User: The target is a bacterial type II toxin-antitoxin system mRNA interferase toxin of the RelE/StbE family.

Target sequence: MAAYRVVLTPAAERQLAKMPHQAREMVAAVLVALGTNPRPTGCIKLSGTEDLWRIRVRQYRVIYQILDAELIVTIVKVGDRKDVYR

Starting nanobody, numbered sequentially along the chain: QVQLVESGGGLVQTGGSLRLSCAASGRTDIVILMGWFRQAPGKEREFVSSILRSNGKTFYANSVKGRFTISRDNAKNTVYLQMNSLKAEDTAVYYCAAMRLSRIRVDSADAYNYWGQGTQVTVSS

In silico complex, binder last:
């Protein structure tokens, strides 16, 4: 199955490590799915950005970049809605 | 931090079935995917199947779809690979593998952090 490679920035890794275990598992499932389809239902492209996208997982937001030519998805930030845009 | 122990390999005739098991121990809470790779003599290790720990979503190599079924028992931290309709090209050492949340590519060996020692599956005519 052709798939994007999903990589996390150090910031995204730290943010995931702070999450409650159940929330981290739910986010992990979404990140794996992005490797198969980086533009799933519910994703939005962020305005004024360099190819940044957002998807919701419960109260959390995942901010990511899609590089179609390289087949890479980079997870830039993960966090609660109030924290992720800072 | 995670140890993986495979079992269930053996010798079987073409068209037969085998069931592999892989039990995980240690820091199993950090594992997001568990699955199987295989390596035949003189070939690269190739992806067979994996299963997501959280929701049970499965992934299969095209060469095994419809013949192999991966399943899990989270209470036992164990995954199973039911291999049906076995063919000579299925002969290989089968390795259990586990991935933590860092670099995700379901079908790439280098994304998996923990490995078992392997179990031989031999399919004869």
């Amino acid at each position: 199955m052709a798939a994007y490679r999903v990589v996390l920035t150090p910031a995204a890794e730290r943010q995931l490590a702070k999450m409650p275990h159940q929330a981290r598992e739910m986010v992990a499932a979404v990140l794996v799915a992005l490797g198969t389809n980086p533009r799933p239902t519910g994703c939005i492209k962020l305005s004024g950005t360099e190819d940044l996208w957002r998807i919701r997982v419960r109260q959390y937001r995942v901010i990511y970049q899609i590089l179609d030519a390289e087949l890479i998805v980079t997870i830039v930030k993960v966090g609660d809605r109030k924290d992720v845009y800072r | 931090q995670v140890q993986l122990v495979e079992s269930g390999g053996g010798l079987v005739q073409t068209g037969g079935s085998l069931r592999l098991s892989c039990a995980a121990s240690g820091r199993t809470d950090i594992v997001i995917l568990m699955g199987w790779f295989r390596q035949a003599p003189g070939k690269e290790r190739e992806f067979v199947s994996s299963i997501l720990r959280s929701n049970g979503k499965t992934f299969y190599a095209n060469s095994v779809k419809g013949r192999f079924t991966i399943s899990r028992d989270n209470a036992k931290n164990t995954v199973y690979l039911q291999m049906n309709s076995l063919k000579a090209e299925d002969t290989a050492v089968y390795y259990c593998a586990a991935m933590r949340l860092s670099r995700i590519r379901v079908d790439s060996a280098d994304a998996y952090n923990y490995w078992g020692q392997g179990t031989q599956v031999t399919v004869s005519s």

Model: All structures and binding effects here are computed predictions, not measurements.

User: Does L52Y/R105A leave the nanobody's affinity intact?

Model: No, predicted affinity drops sharply. In the starting design, L52 in CDR2 rests on the target's helical A29, and R105 in CDR3 lies against the target's R5. The mutant has no reliable pose, and either mutation could be responsible. The starting design remains the current lead.

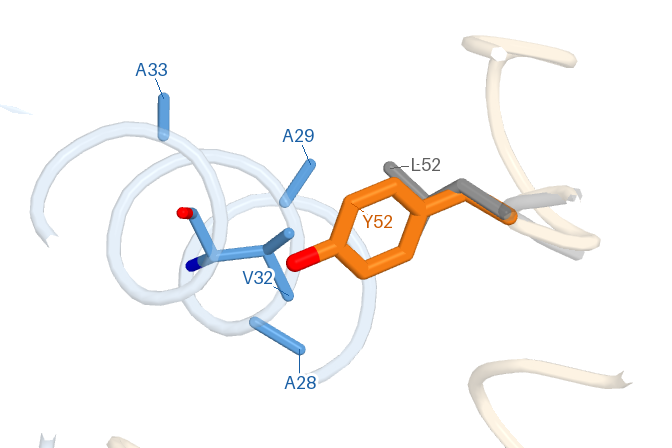
L52Y overlaid on the lead's pose near target A28, A29, V32 and A33, with the old side chain gray, the new one orange and target residues blue. Only one of the repeated predictions is pictured each time, with dashes for its possible hydrogen bonds; the text follows the consensus of the predictions, so the two can differ.

User: Give me a call on L52Y alone: keep, cut, or indifferent?

Model: Cut; predicted binding is far worse. Tyrosine by itself is enough to lose a dependable pose, probably because its ring needs more room than leucine has against target A29. The effect of R105A remains unknown.

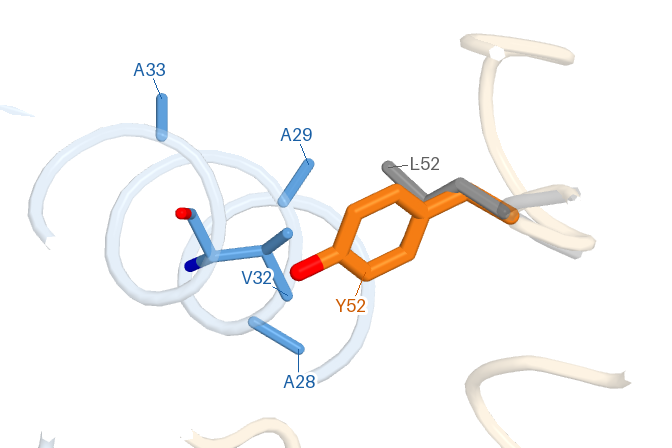
L52Y overlaid on the lead's pose beside target A29 and V32.

User: Would I32G likely compromise the hold on the target?

Model: Yes, the modelled hold is much weaker. The binder's I32, in CDR1, covers A28 on the target helix, and with glycine no clear pose emerges. Removing the side chain presumably costs hydrophobic packing and may loosen the loop.

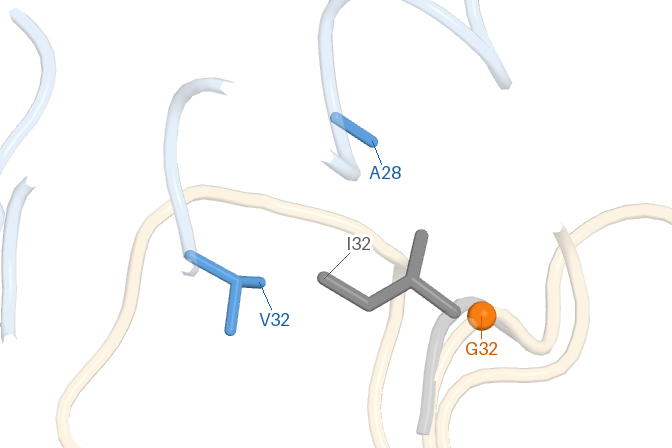
I32G overlaid on the lead's pose near target A28 and V32.

User: Does D107L tend to improve or spoil binding?

Model: It tends to spoil predicted binding. D107 in CDR3 only grazes target M1, whereas leucine packs against it. That added contact doesn't explain the loss, but it shows that more packing need not make a better design.

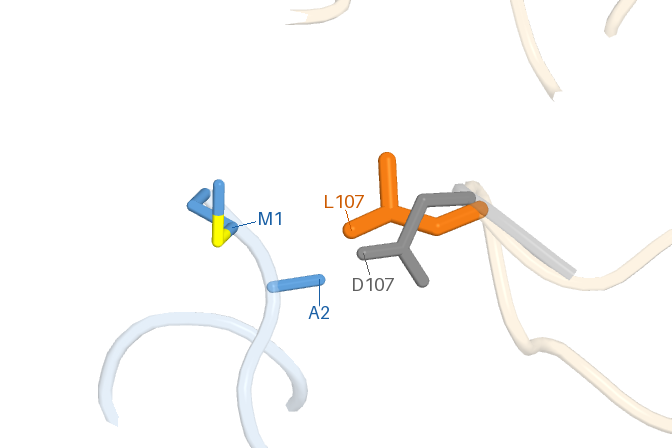
D107L beside target M1 and A2.

User: Does affinity survive R103T?

Model: Yes, and predicted affinity actually increases. R103 in CDR3 leans on V7 of the target strand, while threonine sits against R5. Removing a positive charge near that arginine may help, as may threonine's preference for an extended backbone. This mutant becomes the current lead.

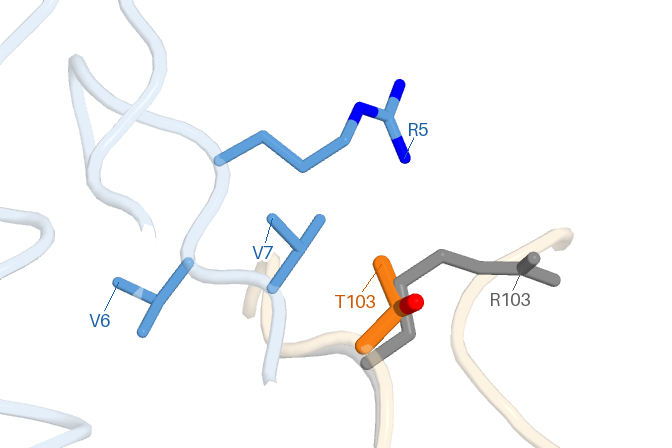
R103T along target R5, V6 and V7.

User: Keep, cut, or indifferent on L101F?

Model: Cut; computed binding worsens greatly. L101 in CDR3 nestles against the target's helical L16 and A28. Phenylalanine is also hydrophobic, yet gives no trustworthy pose, suggesting that its broad, rigid ring fits this space poorly.

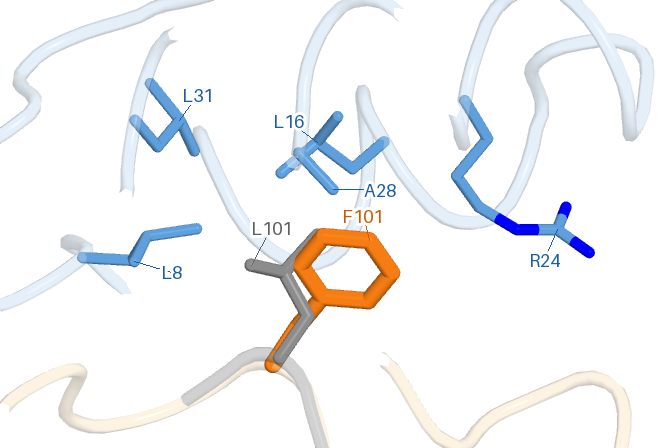
L101F among target L8, L16, R24, A28 and L31.

User: Is L33V/V106L likely to compromise the hold?

Model: Yes, severely, according to the prediction. The binder's L33 in CDR1 and V106 in CDR3 both brush target V32, and the mutant finds no convincing pose. These mild swaps might disturb how the loops pack, but their effects can't be separated.

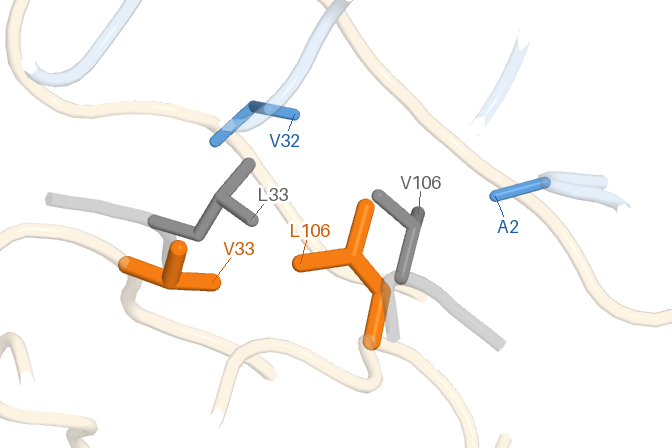
L33V and V106L with target A2 and V32.

User: Could you tell me whether L52V/N55R improves or spoils binding?

Model: It spoils predicted binding badly. Valine keeps L52's contacts with target A29 and V32, and arginine packs on A29, which N55 in CDR2 hardly reaches. The binder's S54 also gains a hydrogen bond to the target's E25 backbone, and its L101 reaches target L8. These contacts leave the decline unexplained.

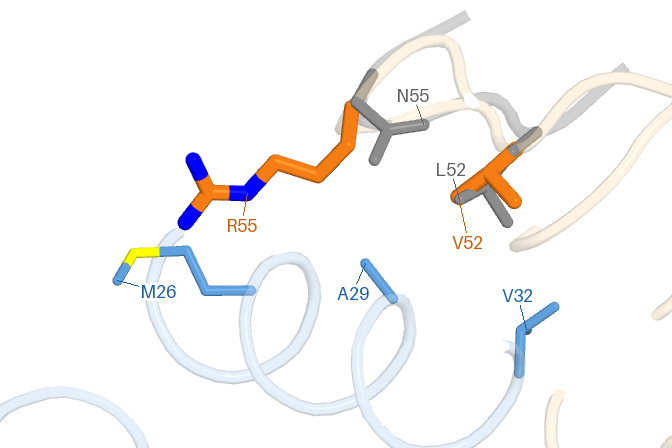
L52V and N55R near target M26, A29 and V32.

User: Does S102L/D110W leave affinity intact?

Model: No, predicted affinity falls steeply. In CDR3, S102 skims target V6, V7, L8 and E13, while D110 makes no lasting target contact. The mutant's pose is uncertain. Leucine may crowd the strand, though the bulky tryptophan could equally be at fault.

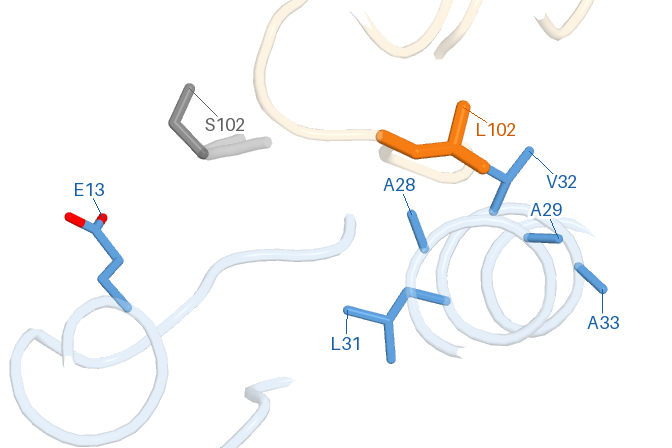
S102L overlaid on the lead's pose, with target E13, A28, A29, L31, V32 and A33.

User: What's your call on S54N/N55W?

Model: Cut; modelled binding is far poorer. In CDR2, S54 lies against target E25 and N55 just touches A29. With both enlarged, there is no reliable pose. The loop may lack room beside the helix, but neither mutation can be singled out.

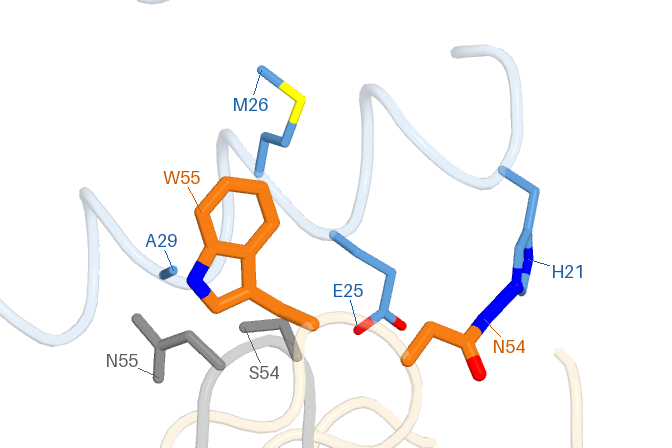
S54N and N55W near target H21, E25, M26 and A29.

User: Would I30Q/T103Y likely weaken the hold?

Model: Yes, the predicted hold weakens. CDR1 position 30 makes no stable target contact with either side chain. Tyrosine at 103 keeps threonine's contact with target R5 and adds V7, while the binder's S102 gains a backbone hydrogen bond with target L8. The gains don't account for the result, which could stem from either mutation.

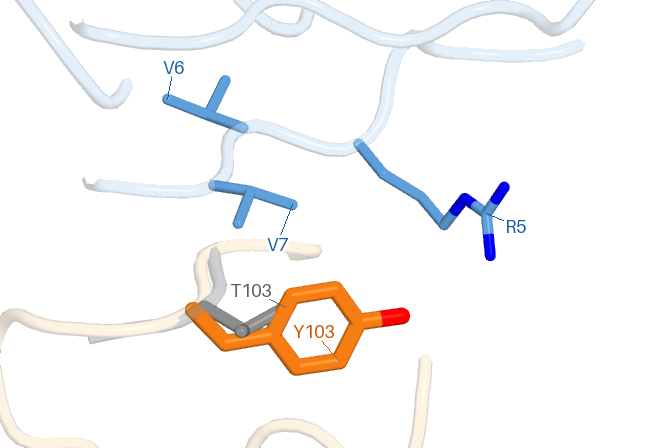
T103Y along target R5, V6 and V7.

User: Does V106S tend to help or harm binding?

Model: It is predicted to harm it greatly. The binder's V106 has only a glancing contact with target V32, yet serine leaves no dependable pose. Valine may support the shape of CDR3 through hydrophobic packing that a small polar residue cannot supply.

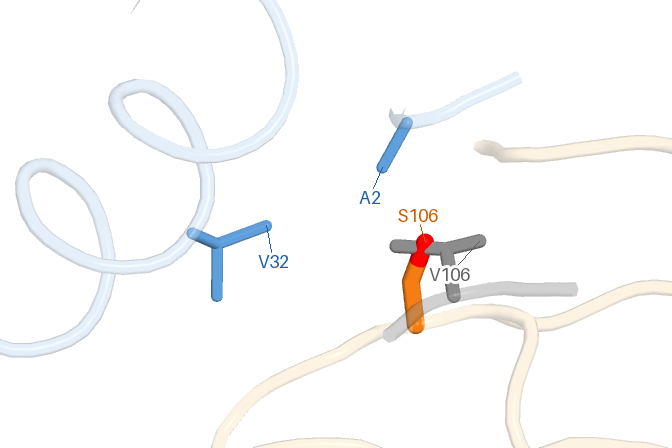
V106S with target A2 and V32.

User: Is affinity preserved with R105Q?

Model: Yes, and computed affinity actually rises. The binder's R105 lies against target R5, putting two positive charges close together. Glutamine keeps the packing without the charge, which probably relieves repulsion. R105Q joins R103T in the current lead.

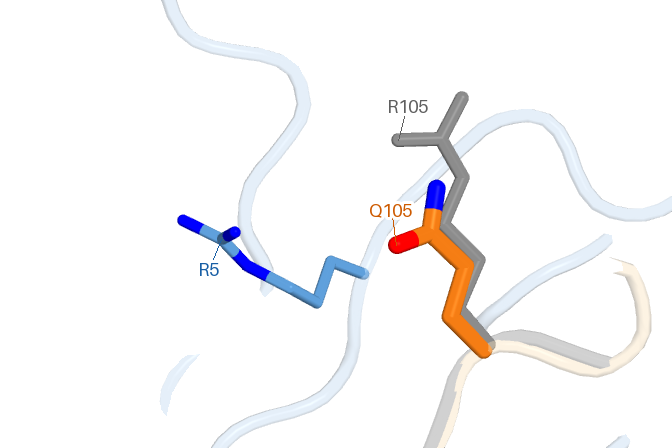
R105Q beside target R5.

User: Give me a call on L101I.

Model: Cut; predicted binding worsens. The binder's L101 now touches target L16, R24 and A28. Isoleucine keeps L16 and A28, loses R24 and adds L8 and L31, while the binder's S102 gains a backbone hydrogen bond with L8. The contacts offer no clear cause, but together with L101F this suggests that leucine's particular shape matters.

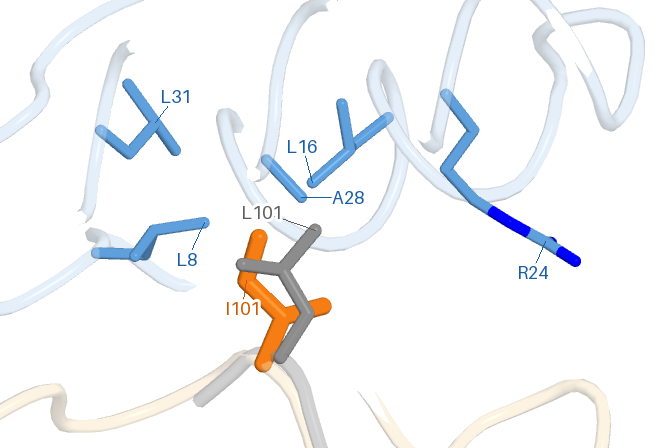
L101I among target L8, L16, R24, A28 and L31.

User: Would S102G/A111T likely compromise the hold?

Model: Unlikely; the hold is predicted to tighten. Serine at 102 grazes target V6, V7 and L8, and glycine just V6 and L8. Also in CDR3, threonine at 111 lightly touches target R5, where alanine has no consistent contact. The binder's Q105 gains a hydrogen bond and its D110 a salt bridge, both with R5, although its I104 stops packing on target V6. Better pairing with R5 may explain the gain, but neither mutation can take sole credit. Both enter the current lead.

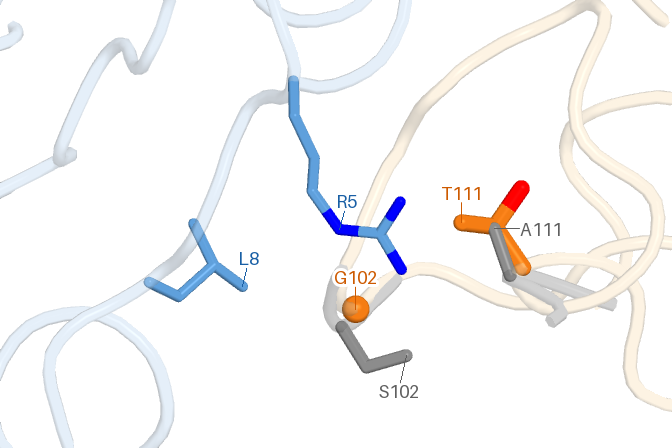
S102G and A111T near target R5 and L8.

User: Does L52V on its own improve or spoil binding?

Model: It seems to do neither in the prediction. Like leucine, valine packs on target A29 and V32. The binder's L33 loses its packing on V32, and its F47 and D107 lose theirs on target M1, with no evident cost. This points toward N55R as the trouble in L52V/N55R, though the lead has since changed. L52 stays.

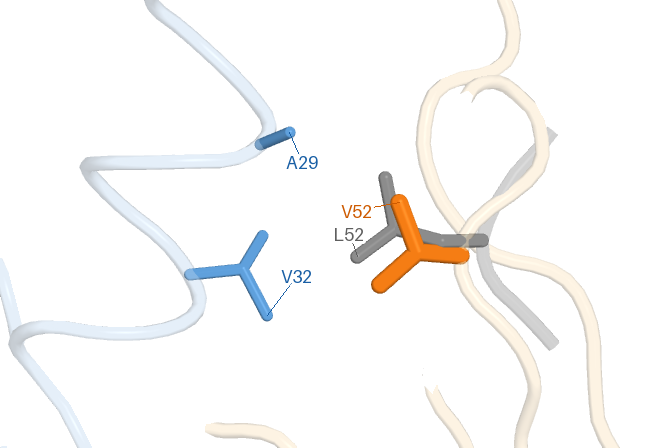
L52V against target A29 and V32.

User: Does L33W/T103H leave affinity intact?

Model: No, expected affinity drops a long way. In the current lead, L33 packs on target V32 and T103 on target R5; the mutant has no credible pose. Either ring could be too bulky for its place, and this pair doesn't tell us which.

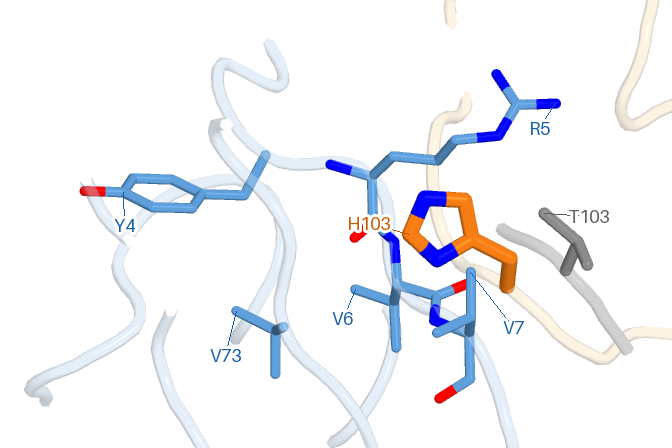
T103H overlaid on the lead's pose near target Y4, R5, V6, V7 and V73.

User: Keep, cut, or indifferent on T103V?

Model: Indifferent; predicted binding is flat. Valine keeps threonine's contact with target R5 and adds V7. The binder's L101 and G102 gain packing and a backbone hydrogen bond, respectively, with target L8, and its Q105 bonds to the target's A2 backbone, while its I104 loses target L31. Valine resembles threonine in shape, so the hydroxyl appears dispensable. The current lead keeps T103.

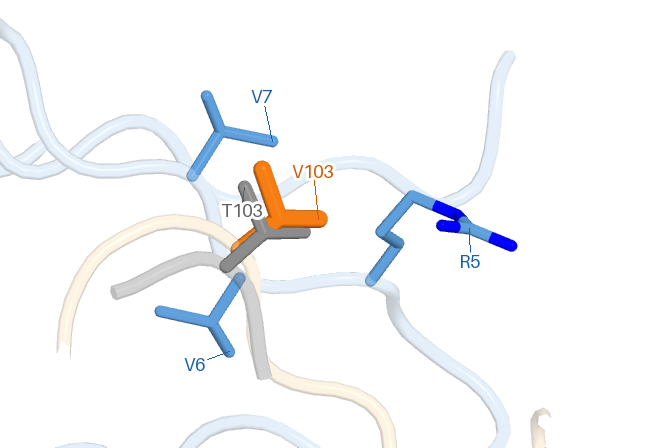
T103V along target R5, V6 and V7.

User: Would I104V likely compromise the hold?

Model: Yes, the modelled hold loosens. I104 in CDR3 forms a backbone hydrogen bond with target V6 and packs on target L31 and V32. Valine keeps the bond and V32 but loses L31, and Q105 gains a hydrogen bond to the target's A2 backbone. Isoleucine's extra carbon probably fills the space better, though T103V loses the same L31 contact without penalty. I104 stays.

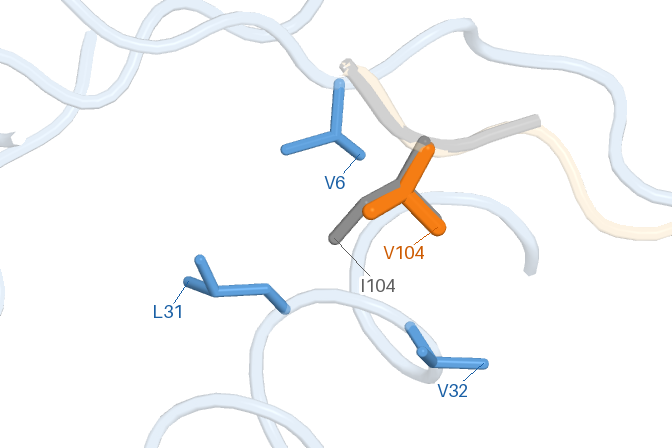
I104V with target V6, L31 and V32.

User: Which design is best overall?

Model: The current lead, S102G/R103T/R105Q/A111T. It has a confidently modelled interface and is predicted to bind far better than the starting design.

Its sequence: QVQLVESGGGLVQTGGSLRLSCAASGRTDIVILMGWFRQAPGKEREFVSSILRSNGKTFYANSVKGRFTISRDNAKNTVYLQMNSLKAEDTAVYYCAAMRLGTIQVDSADTYNYWGQGTQVTVSS

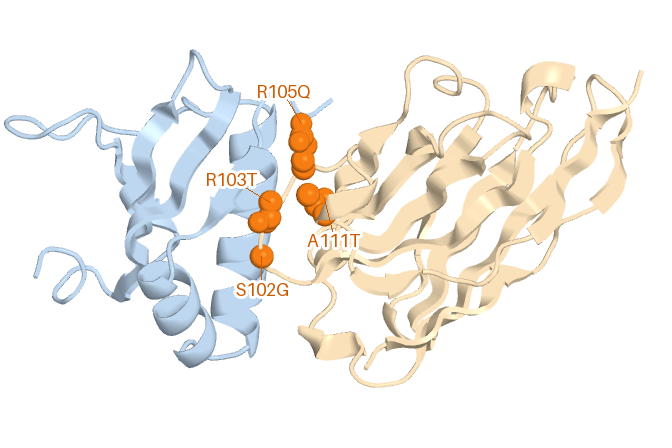
The whole final complex, with the target pale blue, the binder pale orange and side chains that differ from the start as orange spheres.

User: What does this target want from a binder?

Model: The predictions favor closely fitting aliphatic side chains against the target's helices: binder I32 on A28, L101 on L16, R24 and A28, I104 on L31 and V32, and leucine or valine at 52 on A29 and V32. Binder L33 and F59 also cover target V32, while R53 forms a salt bridge with target E25 and S54 packs against it.

Along the target strand, they favor keeping the backbone bond from binder I104 to V6 and surrounding target R5 with neutral or acidic partners: threonine or valine at 103, glutamine at 105 and aspartate at 110. G102 and T111 are supported only as a pair.

They disfavor arginine at binder positions 103 and 105, tyrosine at 52, phenylalanine or isoleucine at 101, leucine at 107, and the smaller residues of I32G, I104V and V106S. Bulky residues at 33, 55, 102 and 110 are suspect, but appear only in combinations. Throughout, fit and charge seem to matter more than added contacts.